A protein surface that mixes exposed leucines with glutamates and aspartates poses an awkward chemical problem. Hydrocarbon is favorable to bury, whereas a carboxylate is costly to take out of water. The site considered here, on CTP synthetase, was of this kind, and the binder was a nanobody. Every structure and binding outcome below was computed, and nothing was measured.

Target sequence: MKAIVVGPDRGIVDALESEGVEVISIEGVASGERLEDAGVADADLLVITDAAEATAIPVAREQNADLKTVAYTPDSMPEFVKGVLDLAVDPALLGPETVAEELVEPDS

Starting nanobody: QLQLVESGGGLVQAGGSLRLSCTASGSTYINGWFRQGPGKEREFVAYIVIRRDKTYYADSVKGRFTISRDNAKNTLYLQMNSLKSEDTAVYYCAAKRSFYERDPVWGKGTRVTVSS

In silico complex, binder last:
């Protein structure tokens, strides 16, 4: 399983790696070219931890229609990601270990 | 619609114990306790991931509080021992029916007052 993480760590990178997930972190602006270079076409997960990078979600889904898209941030996501964002989780309500464990389970 | 009903709050002296209960009207996936002290933001206390039987605690309550669940009764418990005045708060039960549900469901809260 491969995940691309965009934004601050928030503990989600370490938690995903503890589940055996290969994580590629993007620092700064997650352009379509940077998403492609990170291997978004073959990734299973995109995790956005910075709401300022929300545009990465529709851009990544254009490159991989099967990509699961997750926001892990205390901030609300903008309306333009509605319909392409599969999950939004507030880190204050649910810890990164729980989120990572559930994201790797195919069926709970 | 999922409903959560808390009980067991009250006045207790420092060093004492209380047990909170939260009964859910239906199945839950994650069930936990949060609290809000006077003039403070609501803060995490403990939760359990029911299918995994895994528990998580805030550092401020580790070793003093124990979360548990009676699955047959859809009831969550919080055993609070060695209570301190800083534990004074309204305690809220919260639950998610599934992992992908965006917002948890909240109970109305039960007040715990720890006097010195």
């Amino acid at each position: 399983m491969k995940a691309i993480v965009v934004g601050p760590d928030r503990g989600i990178v370490d938690a995903l790696e503890s589940e055996g997930v290969e994580v590629i972190s993007i620092e700064g602006v997650a352009s379509g070219e940077r998403l492609e270079d990170a291997g978004v076409a073959d990734a299973d997960l995109l995790v956005i931890t910075d709401a300022a990078e929300a545009t990465a979600i529709p851009v990544a889904r254009e490159q991989n229609a099967d990509l699961k898209t997750v926001a892990y941030t205390p901030d609300s996501m903008p309306e333009f990601v509605k319909g392409v964002l599969d999950l939004a989780v507030d880190p204050a309500l649910l810890g990164p270990e729980t989120v990572a464990e559930e994201l790797v389970e195919p069926d709970s | 619609q999922l409903q959560l009903v808390e009980s067991g709050g009250g006045l207790v002296q420092a060093g004492g114990s209380l047990r909170l209960s939260c009964t859910a009207s239906g199945s839950t996936y994650i069930n936990g306790w949060f609290r809000q002290g006077p003039g403070k933001e609501r803060e995490f206390v403990a939760y359990i991931v029911i299918r995994r039987d895994k528990t998580y605690y805030a550092d401020s309550v580790k070793g003093r509080f124990t979360i548990s669940r009676d699955n047959a009764k859809n009831t969550l418990y919080l055993q609070m021992n060695s209570l301190k005045s800083e534990d004074t708060a309204v305690y809220y039960c919260a639950a998610k029916r599934s992992f992908y549900e965006r917002d948890p469901v909240w109970g109305k809260g039960t007040r715990v007052t720890v006097s010195s």

Residues are numbered sequentially along each chain, not by an antibody scheme. Every mutation was made in the binder, on the best design so far, called the baseline.

The first mutant combined Y29→N and R52→Y. Y29 had lain against target E102 and hydrogen-bonded to it, while R52 had formed salt bridges with target E102 and E105 and a hydrogen bond to the E101 backbone. In this model, the pair appeared to leave the binder far worse at binding the target. No reliable placement emerged. Removing a positive charge beside glutamates was a plausible cause, but the two mutations could not be judged separately.

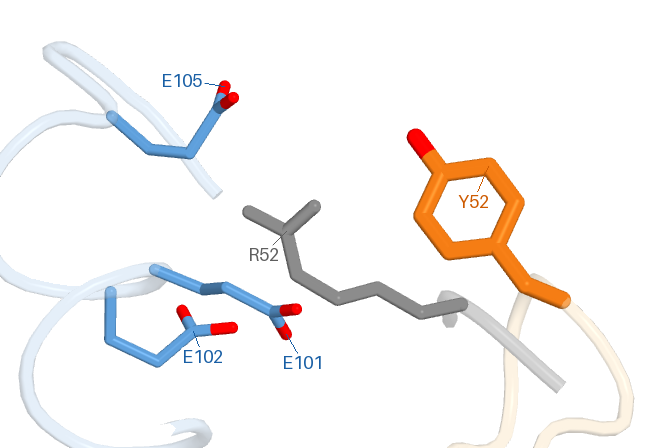
R52→Y is overlaid on the earlier pose near target E101, E102 and E105, with the old side chain gray, the new one orange and target residues blue. Only one of the repeated predictions is pictured each time, with dashes for its possible hydrogen bonds; the text follows the consensus of the predictions, so the two can differ.

Next came R51→D with P104→A. R51 had no steady partner, and P104 had rested on target L93. With these mutations, the predicted association seemed to deteriorate, and the binder's position became uncertain. Either an added carboxylate near an acidic surface or reduced cover for the leucine could have been responsible.

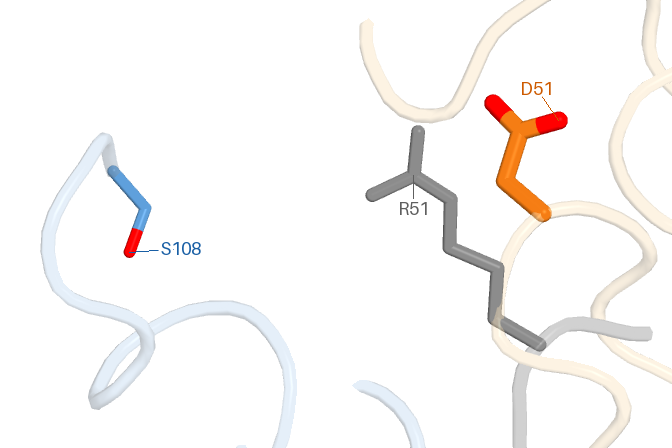
R51→D is shown with target S108.

Y47→F removed a single hydroxyl. The tyrosine had packed against target L94 and T98, hydrogen-bonding to T98 and the backbone of G95. According to the prediction, this mutation made the binder worse at holding the target. The new contacts could not be read with confidence, but because phenylalanine keeps the ring, the result suggested that the hydrogen bonds mattered.

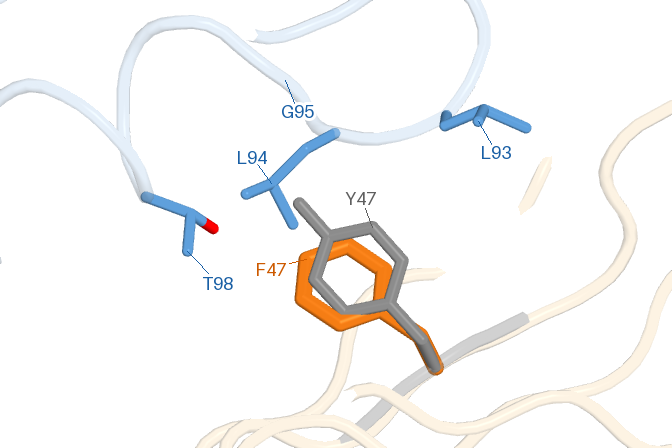
Y47→F is overlaid on the earlier pose beside target L93, L94, G95 and T98.

F99→P replaced a ring that had nestled among target L87, V99, E102 and L103. The resulting complex was predicted to bind less tightly than the baseline, and it had no dependable geometry. Proline offers less nonpolar surface and restricts the backbone, so it may have both vacated the patch and bent the binder's loop.

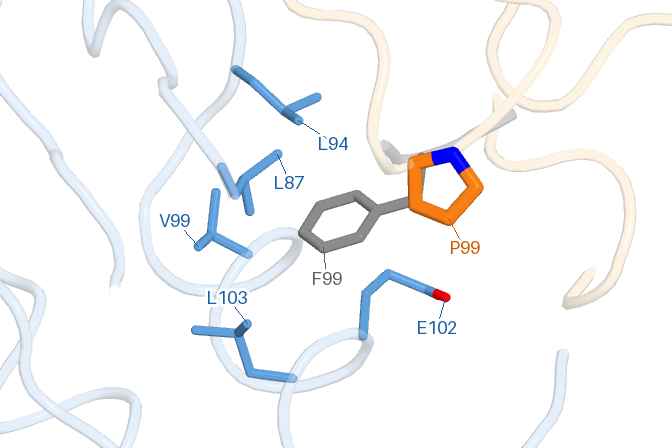
F99→P is overlaid on the earlier pose among target L87, L94, V99, E102 and L103.

R52→H changed only the arginine that had engaged target E101, E102 and E105. The computed call was that binding was down, with no trustworthy pose. Histidine is shorter and mostly uncharged at neutral pH, so it probably could not replace the salt bridges, a limitation shared by the earlier tyrosine.

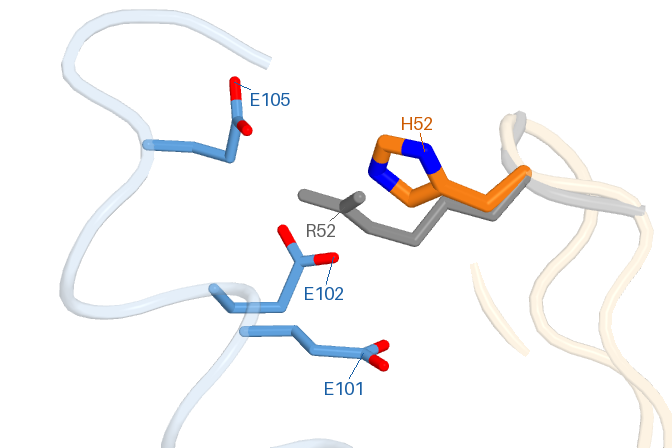
R52→H is overlaid on the earlier pose beside target E101, E102 and E105.

I50→V trimmed a side chain that had made no lasting contact with the target. Predicted binding afterward was about the same. Valine found no partner either, which likely explained the indifference, and the starting design remained the baseline.

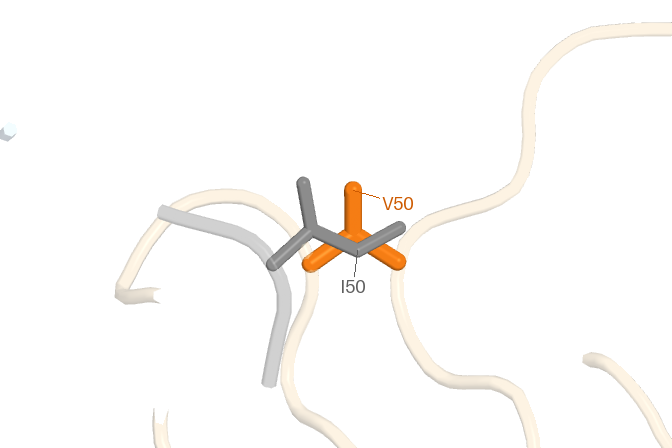
I50→V is shown with no target residue near enough to draw.

I30→L was paired with V49→R. I30 had touched target L94, while V49 had only grazed target T98 and E102. In the model, these mutations appeared to leave the binder worse at binding, and its placement was unresolved. A long arginine might have crowded the interface despite its suitable charge, or leucine's different branching might have fitted poorly.

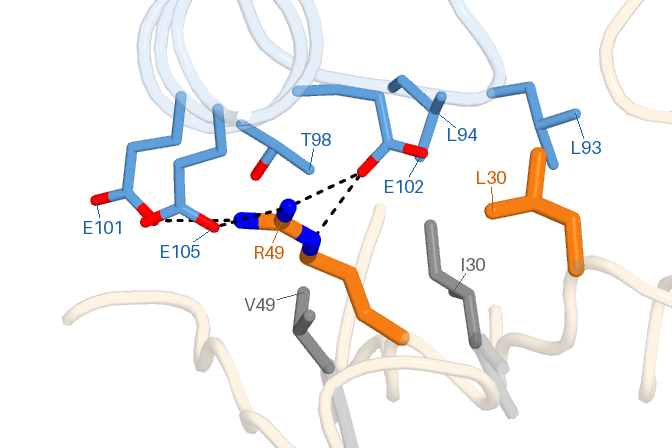
V49→R and I30→L are shown with target L93, L94, T98, E101, E102 and E105.

I30→Y put an aromatic ring where isoleucine had met target L94. With this mutation, the modelled association seemed to improve. Y30 lay across target L93 and L94 and hydrogen-bonded to the L93 backbone, apparently suiting a loop that offered both greasy side chains and a polar main chain. Elsewhere, binder F99 reached target V89 and binder R102 reached target A88, although binder Y47 stopped packing against target T98. This mutant became the baseline.

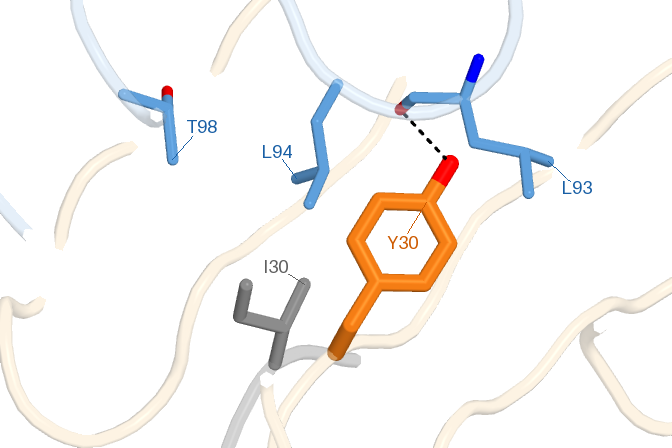
I30→Y is shown with target L93, L94 and T98.

Y29→W enlarged the residue that had packed against and hydrogen-bonded to target E102. According to the prediction, it made the binder better at holding the target. W29 gave up the hydrogen bond but stayed against target E102 and also reached L94, while binder Y47 regained its packing on target T98. Covering more of the leucine probably outweighed the polar loss. W29 was carried forward with Y30.

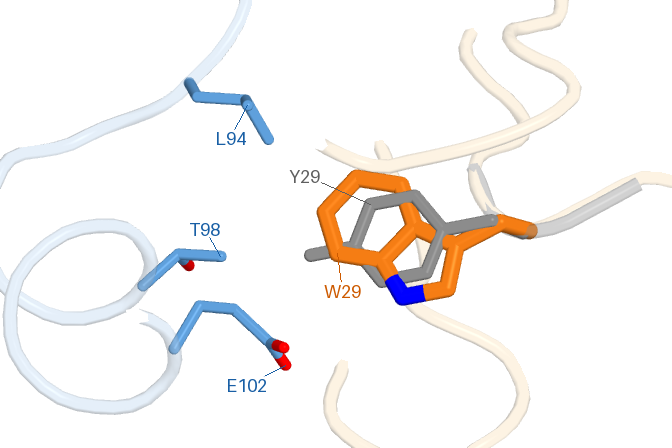
Y29→W is shown with target L94, T98 and E102.

N31→M and Y100→N came together. N31 had lacked a steady contact, and Y100 in this baseline had leaned on target L87. The mutant complex was predicted to bind more tightly than the baseline. M31 still had no stable partner and N100 still touched target L87, so the contacts did not explain the gain, and neither mutation could be credited alone. Both joined the baseline.

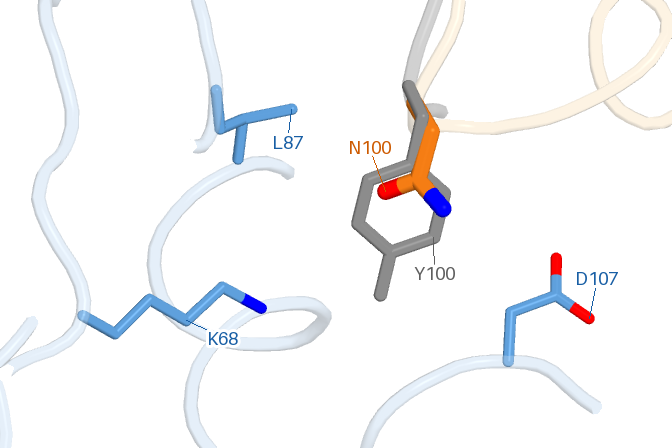
Y100→N is shown with target K68, L87 and D107.

Another mutant carried Y30→M and R52→T. Y30 had held target L93 and L94, and R52 had by now formed salt bridges with target E101, E102 and E105. The call from the prediction was that binding went down. M30 touched only target L94, and T52 had no steady contact. Binder W29 and K96 picked up target T98 and L94, respectively, while binder F99 lost target L103 and binder R102 lost target A88. The missing charge fitted the earlier results at position 52, though losing the tyrosine may also have contributed.

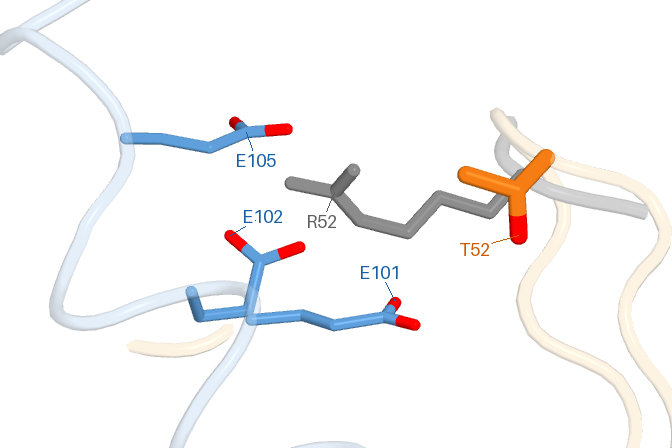
R52→T is shown with target E101, E102 and E105.

Y30→W was combined with R102→Y. Y30 had covered target L93 and L94, while binder R102 had touched target A88, formed a salt bridge with D90 and hydrogen-bonded to the T73 backbone. With both mutations, the predicted association seemed to hold. W30 kept the leucines without the backbone hydrogen bond, and binder Y102 lay on target A88, V89 and D90. Broader packing may have offset the lost polar bonds, or one mutation may have masked the other. Neither was kept.

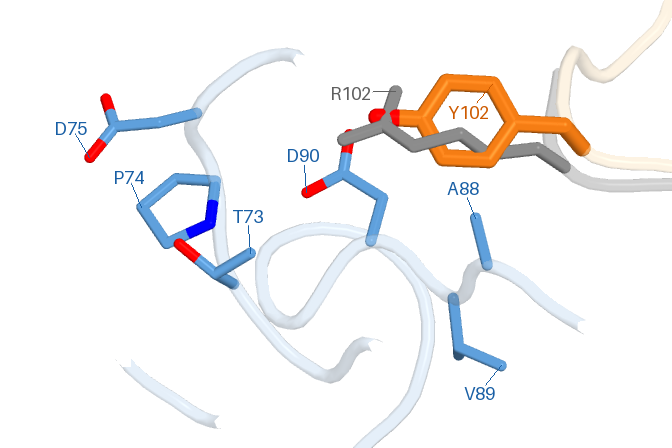
Binder R102→Y is shown with target T73, P74, D75, A88, V89 and D90.

R51→S removed an arginine that, in this baseline, had formed a salt bridge with target D107. Computed binding after the change was essentially the same. S51 had no steady partner, while binder F34 gained contact with target A92. A salt bridge to the target's presumably mobile tail may have been worth little. The baseline stayed as it was.

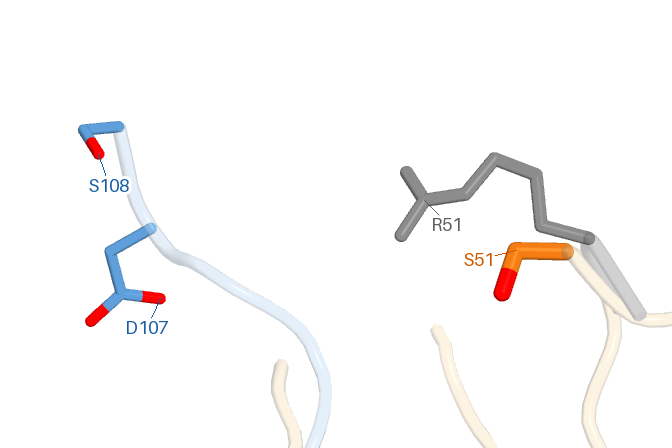
R51→S is shown with target D107 and S108.

Y47→I substituted a branched hydrocarbon for the tyrosine that had touched target L94 and hydrogen-bonded to G95 and T98. In this model, it appeared to leave the binder far worse at binding, with no credible pose. Phenylalanine had cost less, albeit on an earlier baseline, which suggested that the ring contributed as well as the hydroxyl.

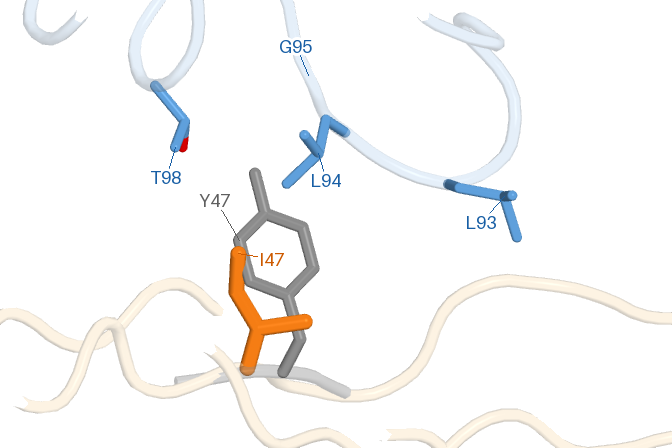
Y47→I is shown with target L93, L94, G95 and T98.

F99→L put a smaller nonpolar side chain where the ring had touched target L87, V89, L94, V99, E102 and L103. With leucine, the modelled association seemed to deteriorate. Binder L99 reached only target L87 and E102. Together with the proline result, this implied that the patch needed the ring's size and shape, beyond simple greasiness.

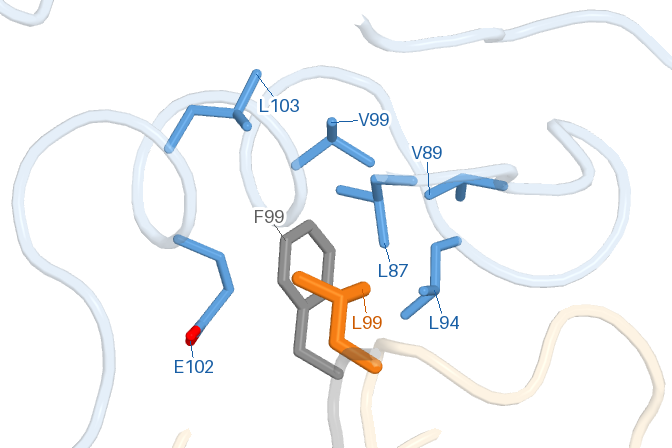
F99→L is shown with target L87, V89, L94, V99, E102 and L103.

Y47→T placed a hydroxyl on a short side chain, where tyrosine had engaged target L94, G95 and T98. Binding afterward was predicted to be far weaker. T47 made no steady contact, and binder Y30 lost its packing on target L93. A hydroxyl seemed useful here only when a ring carried it out to its partners.

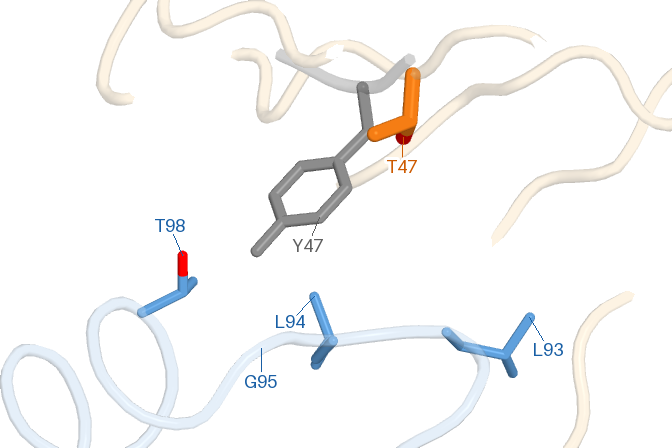
Y47→T is shown with target L93, L94, G95 and T98.

The best design overall carried Y29→W, I30→Y, N31→M and Y100→N. It ranked far above the start in predicted binding, although its modelled interface was only moderately confident.

Final nanobody: QLQLVESGGGLVQAGGSLRLSCTASGSTWYMGWFRQGPGKEREFVAYIVIRRDKTYYADSVKGRFTISRDNAKNTLYLQMNSLKSEDTAVYYCAAKRSFNERDPVWGKGTRVTVSS

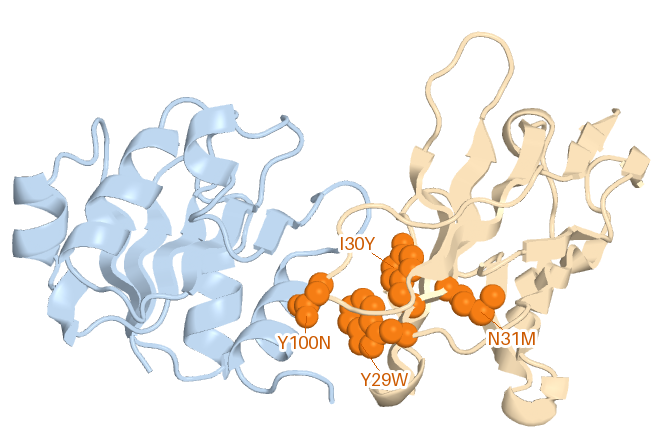
The final complex is shown with the target pale blue, the binder pale orange and side chains that differ from the start as orange spheres.

Taken together, the predictions favored aromatic cover for target L93 and L94. On the binder, that meant tryptophan at 29 and a large ring at 30, where tyrosine also bonded to the target backbone, with F34, P104 and W106 alongside. They favored tyrosine at binder position 47 to reach target G95 and T98, phenylalanine at 99 to fill the neighboring nonpolar patch, and arginine at 52 to face the target's glutamates, accompanied by binder K54. M31 and N100 were supported only as a pair, while binder positions 50 and 51 tolerated valine and serine. The predictions disfavored removing the hydroxyl or ring at 47, shrinking 99, and putting a neutral side chain at 52.